The target is stage V sporulation protein S from Streptomyces, possibly a single domain of it. Its site combines a helical face with neighbouring strands that expose two phenylalanines. The binder is a helical miniprotein of 92 residues. All structures and outcomes here come from computation, with no affinity measured.

Target sequence: MGTDNGNEKVFRVGTNTPTKELGSAIAHAIYDGKDVVIRAVGHGAIGQAGKGIAVAEGHAAKQAVRLKTNFGFFTTTMPDKKEVSGLLMRVGRD

Starting binder: SAKVTEESVQRLIRVAMKLAVAKEEEGSIKSEEDIKEAFEEALKKVGLSKEDFKKFAKENQEMAFIILGSLLAGALGLSMEEFEKLMEEFLN

Folding the sequences together gives this model.
């Protein structure tokens, strides 16, 4: 799960993204020293991303690692040429 | 309204996500009213009133949609129609 982009691990989260798998993948990427970037468009996907981050925080806590998420916005073009805004979440060690 | 800054929005999103997950795990979210109460609790934790957020939301509807969406979707898995109805009720 997720796509490598240099030292970044990019997760494009959707409404049906399994949150436990996402949380595990986020934590694993952090342990590997990667920069985690999460992109979500729409309320359902954003909700799944938030749950995944919370799961990752639980995993990291077991390893005495605290995570911090910084939020931003991004714009992307849908197949119908409409531009949409989404939530960008950068997860790293605190 | 003067308290709604980029930093306070960052805190609100973080607090809202954690609170929504905790309430879902507890099974304490059973209705739209529970979601409204959870969001108001998140606002209180970051020192913002509901009125402060509503004023911000009228000027920044896209960001308000994202903030409320992450809380609501995290708590109940609402359809787009249910979410849009809740947004209208909450902001009006």
């Amino acid at each position: 799960m997720g796509t490598d982009n240099g030292n970044e691990k990019v997760f494009r989260v959707g409404t049906n993204t399994p949150t436990k798998e996402l949380g595990s993948a986020i934590a694993h990427a952090i342990y590997d020293g990667k920069d985690v970037v999460i992109r979500a468009v729409g309320h359902g996907a954003i909700g799944q991303a938030g749950k995944g981050i919370a799961v990752a925080e639980g995993h990291a806590a077991k390893q005495a690692v605290r995570l911090k998420t910084n939020f931003g916005f991004f714009t992307t073009t849908m197949p119908d040429k409409k531009e949409v805004s989404g939530l960008l979440m950068r997860v790293g060690r605190d | 309204s003067a308290k709604v800054t980029e930093e306070s929005v960052q805190r609100l999103i973080r607090v809202a996500m954690k609170l929504a997950v905790a309430k879902e795990e507890e099974g304490s979210i059973k209705s739209e009213e529970d979601i409204k109460e959870a969001f108001e609790e998140a606002l209180k934790k970051v020192g913002l009133s509901k009125e402060d957020f509503k004023k911000f939301a009228k000027e920044n509807q896209e960001m308000a949609f994202i903030i409320l969406g992450s809380l609501l979707a995290g708590a109940l898995g609402l359809s787009m129609e249910e979410f849009e109805k809740l947004m209208e009720e909450f902001l009006n």

The binder meets the site mainly through helices 1 and 4. Each mutant is compared with the reference, the best design so far.

## Positions 62 and 66

The first mutant combines E62R and I66P in helix 4. E62 grazes target S85, and I66 packs against target F73. Together, the substitutions appear to disfavor binding in the prediction. No reliable pose emerges, possibly because proline, lacking an amide hydrogen, disrupts the helix.

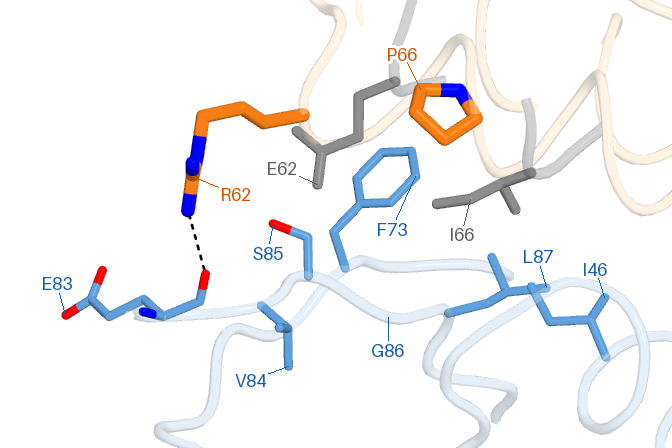
I66P and E62R near target F73 and S85, with old side chains gray, new ones orange and target residues blue. In every panel, a dashed line is a polar contact in that particular model; the discussion ignores those that don't recur across predictions.

## Positions 69 and 74

G69S and G74Y replace two helix 4 glycines. G69 has no lasting contact, while G74 brushes target G47 and K51. Predicted binding strength seems far lower than for the reference. The placement is uncertain; a tyrosine ring may be too large so near the target helix.

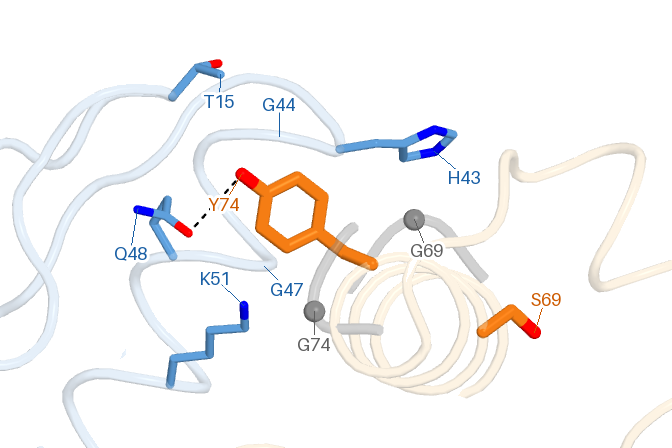
G74Y and G69S, with target H43, G47 and K51.

## Positions 17 and 73

M17F alters a helix 1 residue lying on target G50 and F71, and A73F a helix 4 residue touching target H43. The modelled outcome, against the reference, is a loss. Docking is unresolved, and either rigid ring could crowd the interface.

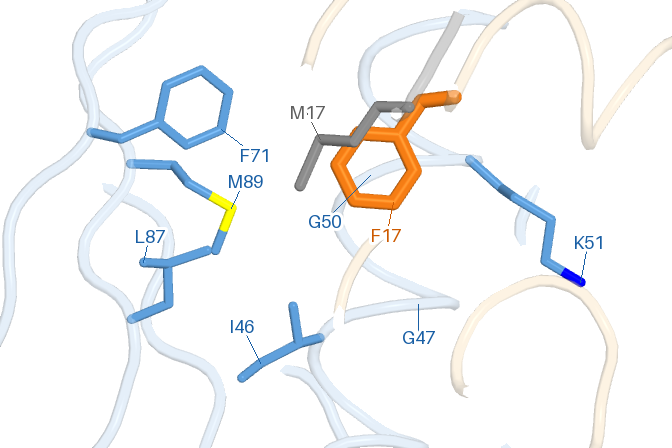
M17F beside target G50 and F71.

## Branching and charge

M17I and A73D revisit the same contacts with target G50, F71 and H43. The pair is predicted to disfavor binding strongly, and yields no dependable pose. Isoleucine branches close to the backbone, and aspartate is costly to bury; either may be responsible.

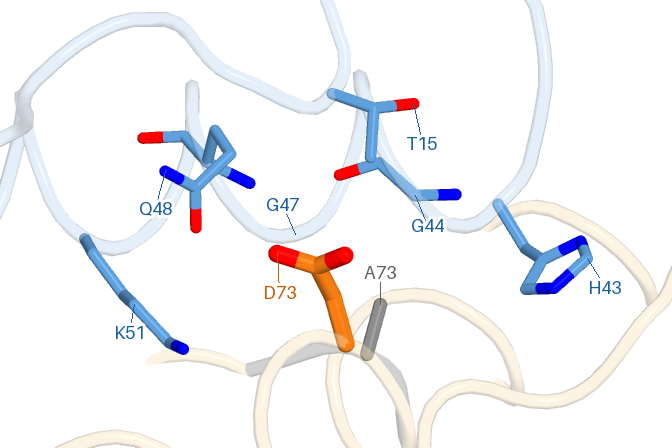
A73D beside target H43, G44 and G47.

## Positions 13 and 69

I13W enlarges a helix 1 residue resting on target F71, while G69H adds a ring at a position without steady contact. Computed binding seems weaker than for the reference. With no trustworthy pose, crowding of target F71 by tryptophan is only a possibility.

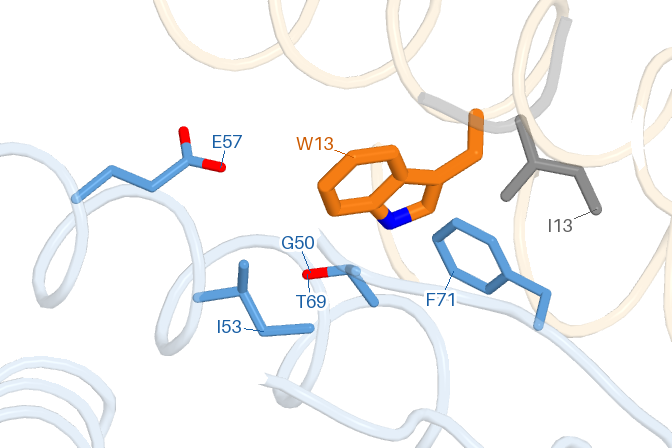
I13W near target T69 and F71, overlaid on the reference pose.

## Positions 70 and 73

S70L and A73V enlarge small helix 4 residues that touch target I46 and H43, respectively. The expected result is a loss relative to the reference. The complex is poorly defined, perhaps because larger side chains hold the helices apart.

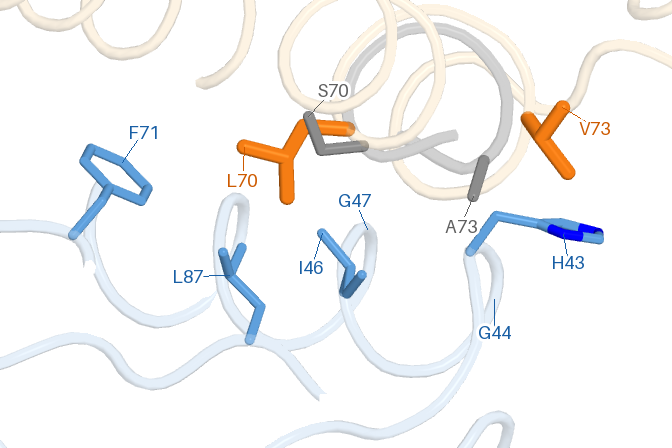
S70L and A73V facing target H43 and I46.

## Positions 63 and 73

M63L and A73L put leucines in helix 4, where M63 meets target F73 and A73 meets target H43. In the model, they appear to disfavor binding. No firm pose results. Leucine has less reach than methionine and more bulk than alanine, and either difference could matter.

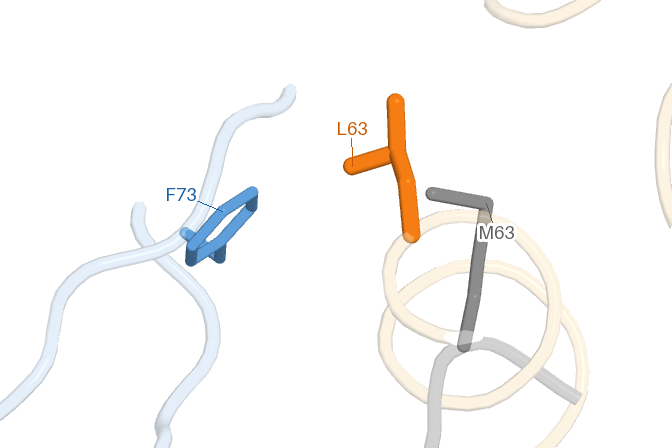
M63L next to target F73.

## Positions 10 and 73

Q10R accompanies A73W. In helix 1, Q10 packs on target F71 and hydrogen bonds to its backbone; A73 adjoins target H43. Predicted binding falls below the reference, with no secure placement. Every replacement of binder A73 is larger and comes in a losing pair, suggesting limited room without proving it.

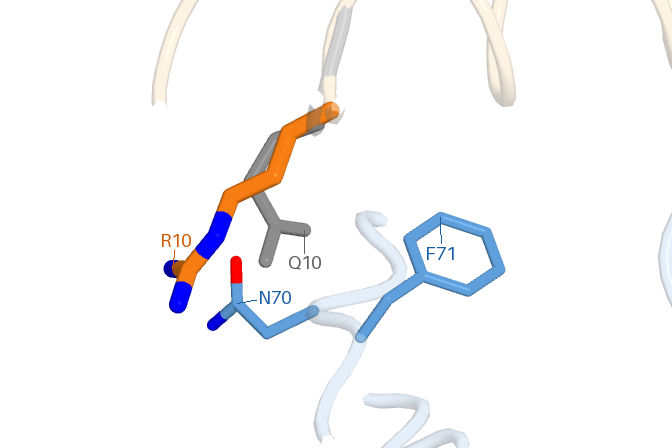
Q10R near target N70 and F71, overlaid on the reference pose.

## Positions 10 and 80

Q10R now joins M80I, changing the contact with target F71 and a helix 5 contact with target H43. The computed outcome is a loss, and the pose is indeterminate. Arginine may fail to reproduce glutamine's backbone hydrogen bond, although Q10R is never tested alone.

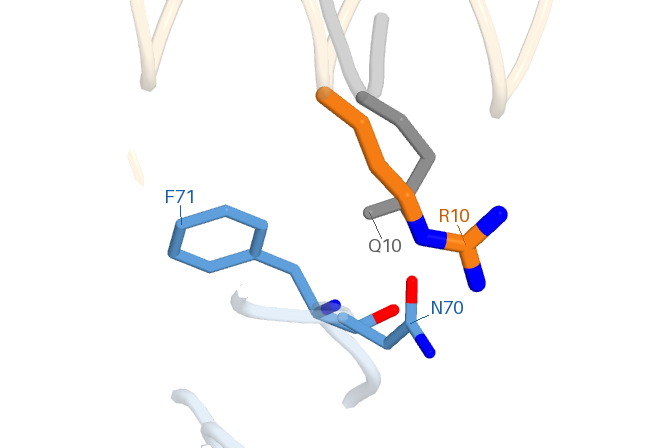
Q10R with target N70 and F71, superposed on the reference pose.

## Positions 17 and 70

M17K and S70N alter residues packed against target G50 and F71, and target I46, respectively. Together they are predicted to disfavor binding heavily. No credible pose is found. Burying a charge or an amide on this nonpolar surface would plausibly be expensive.

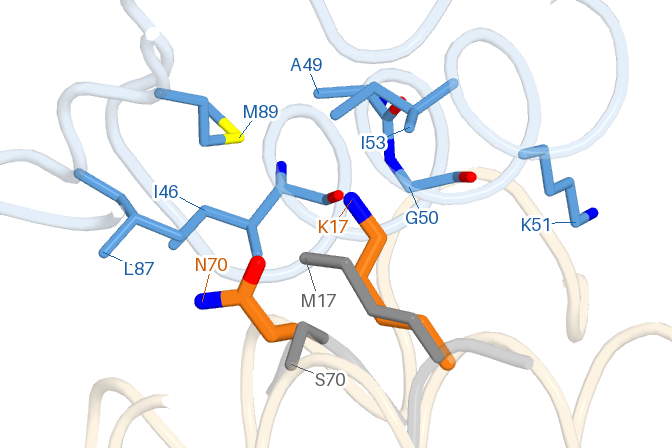
M17K and S70N near target I46 and G50, overlaid on the reference pose.

## Positions 71 and 76

L71V and L76M change two helix 4 leucines, neither in sustained contact with the target. Modelled binding seems stronger than for the reference, and this mutant replaces it. Neither new residue touches the target steadily, but binder I66 gains packing on target S85. The effect may be indirect, through the seating of helix 4.

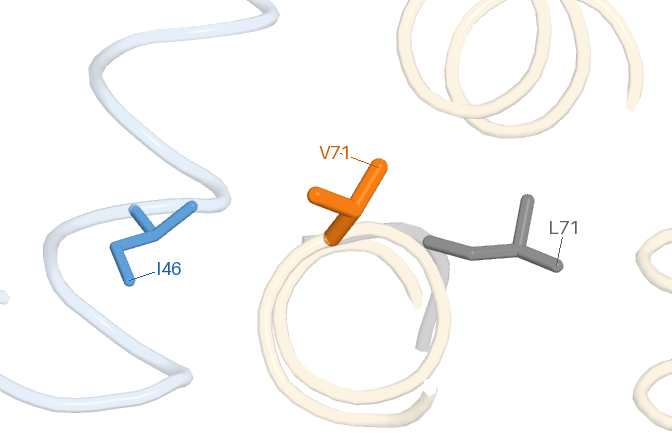
L71V, with target I46.

## Positions 17 and 78

M17V shortens the residue on target G50 and F71. L78F changes a loop residue whose backbone hydrogen bonds to target H43. The predicted outcome is a large loss, without a reliable pose. Valine may leave a gap, or phenylalanine may displace the loop.

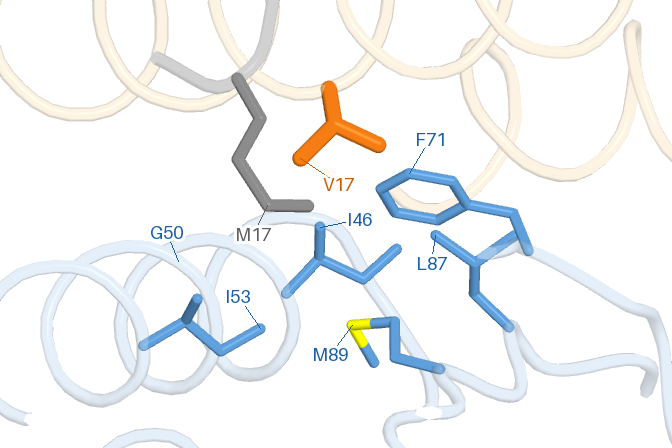
M17V near target G50, F71 and M89.

## Positions 17 and 62

M17L and E62Q are conservative substitutions. M17 covers target G50 and F71, and in the current reference E62 packs on and hydrogen bonds to target S85. The pair appears to disfavor predicted binding sharply. L17 keeps both contacts and Q62 the hydrogen bond, but Q62 and binder I66 no longer pack on target S85. These modest changes hardly explain so large a drop.

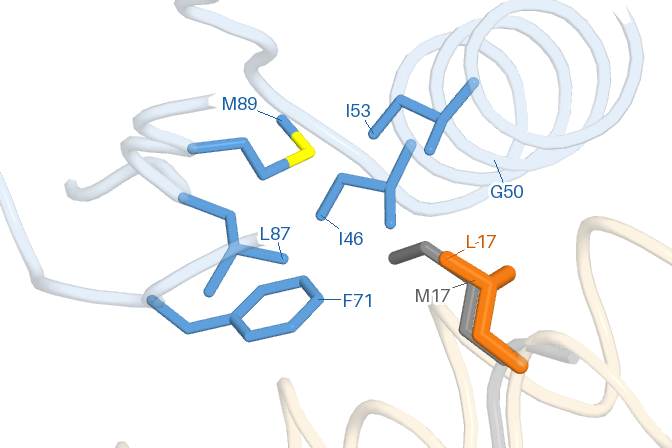
M17L against target G50 and F71.

## Positions 13 and 24

I13A and E24A trim helix 1, where I13 packs on target F71 and E24 forms a salt bridge with target K51. Computed binding seems stronger, and the mutant becomes the reference.

A13 still touches target F71, while A24 has no steady contact, so the salt bridge appears dispensable. Binder E62 moves from target S85 to target F73, binder F65 gains contact with both, and binder M63 leaves target F73. A smaller residue 13 may let the helices settle differently, though neither substitution is isolated.

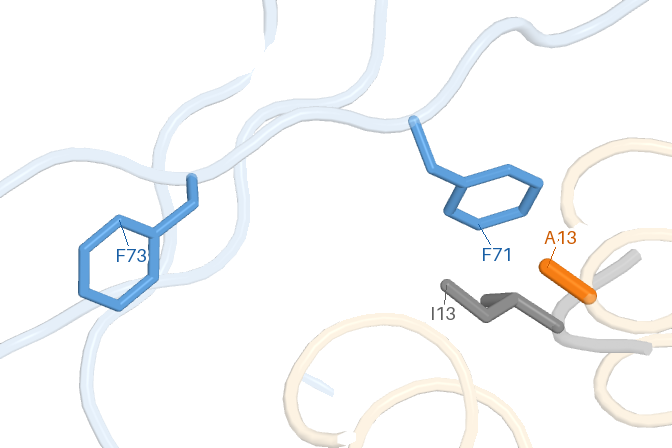
I13A beside target F71 and F73.

## Positions 13 and 14

A13Y and R14M change neighbours that both touch target F71. R14 also hydrogen bonds to target N70 and the backbone of target T69, and packs on target K68 despite their like charges. The modelled outcome is a severe loss, with the pose unresolved. Methionine cannot make arginine's hydrogen bonds, and tyrosine, like tryptophan earlier, may be too bulky at position 13.

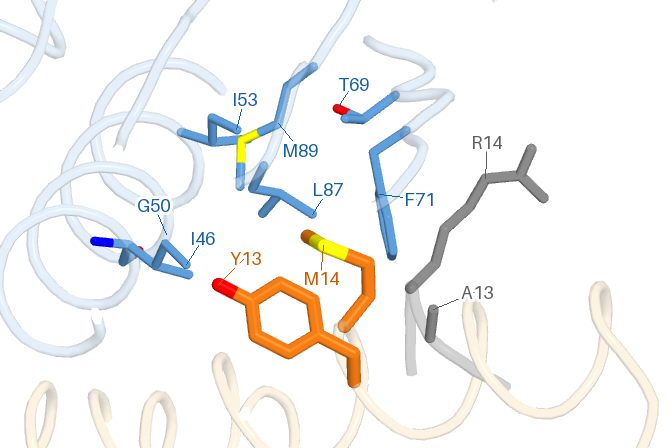
R14M and A13Y near target T69 and F71.

## Positions 64 and 74

A64F and G74S alter helix 4 residues that have no steady target contact in the reference. Together they are predicted to favor binding strongly, and both are kept.

The pose shifts. S74 packs on target H43, while F64 makes no lasting target contact. Binder E59 reaches target F73, and binder M63 gains target F71 and G72. Binder E62 and F65 leave target F73, and binder R14 leaves target F71. Serine may fit where tyrosine seemed too large, and F64 may reshape the binder's own packing, but their contributions cannot be separated.

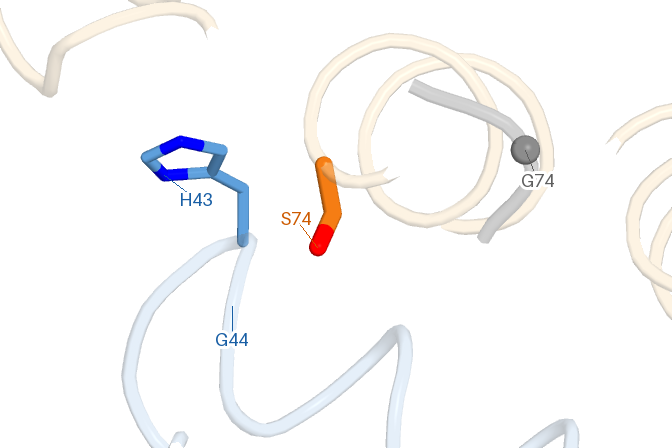
G74S beside target H43 and G44, with the earlier binder overlaid on the new pose.

## What the target wants

The best design carries I13A, E24A, A64F, L71V, G74S and L76M. It is predicted to bind far better than the start, with a confidently modelled interface.

Final binder: SAKVTEESVQRLARVAMKLAVAKAEEGSIKSEEDIKEAFEEALKKVGLSKEDFKKFAKENQEMFFIILGSVLASAMGLSMEEFEKLMEEFLN

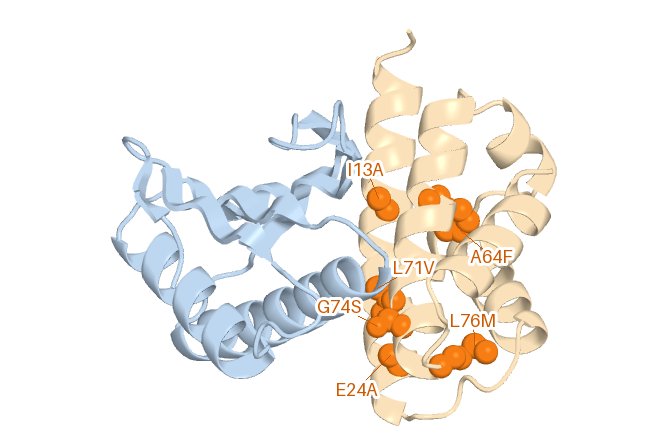
The final complex, with the target pale blue, the binder pale orange and the substituted side chains as orange spheres.

The predictions favor largely nonpolar coverage of the target's two phenylalanines: binder A13, M17, M63 and I67 on target F71, and binder E59, M63 and I66 on target F73. Binder M17 and V21 cover target G50. Alongside, binder Q10 and R14 supply polar side chains that hydrogen bond to the target strand from T69 to F71. Target H43 is met by the small binder residues S70 and S74, by binder F83 and by the backbone of binder L78. The salt bridge to target K51 appears unnecessary.

The predictions argue against large rings at binder positions 13 and 74, larger residues at 70 and 73, proline at 66, and replacing Q10, R14 or M17. Since every mutant carries two substitutions, each of these preferences remains an inference.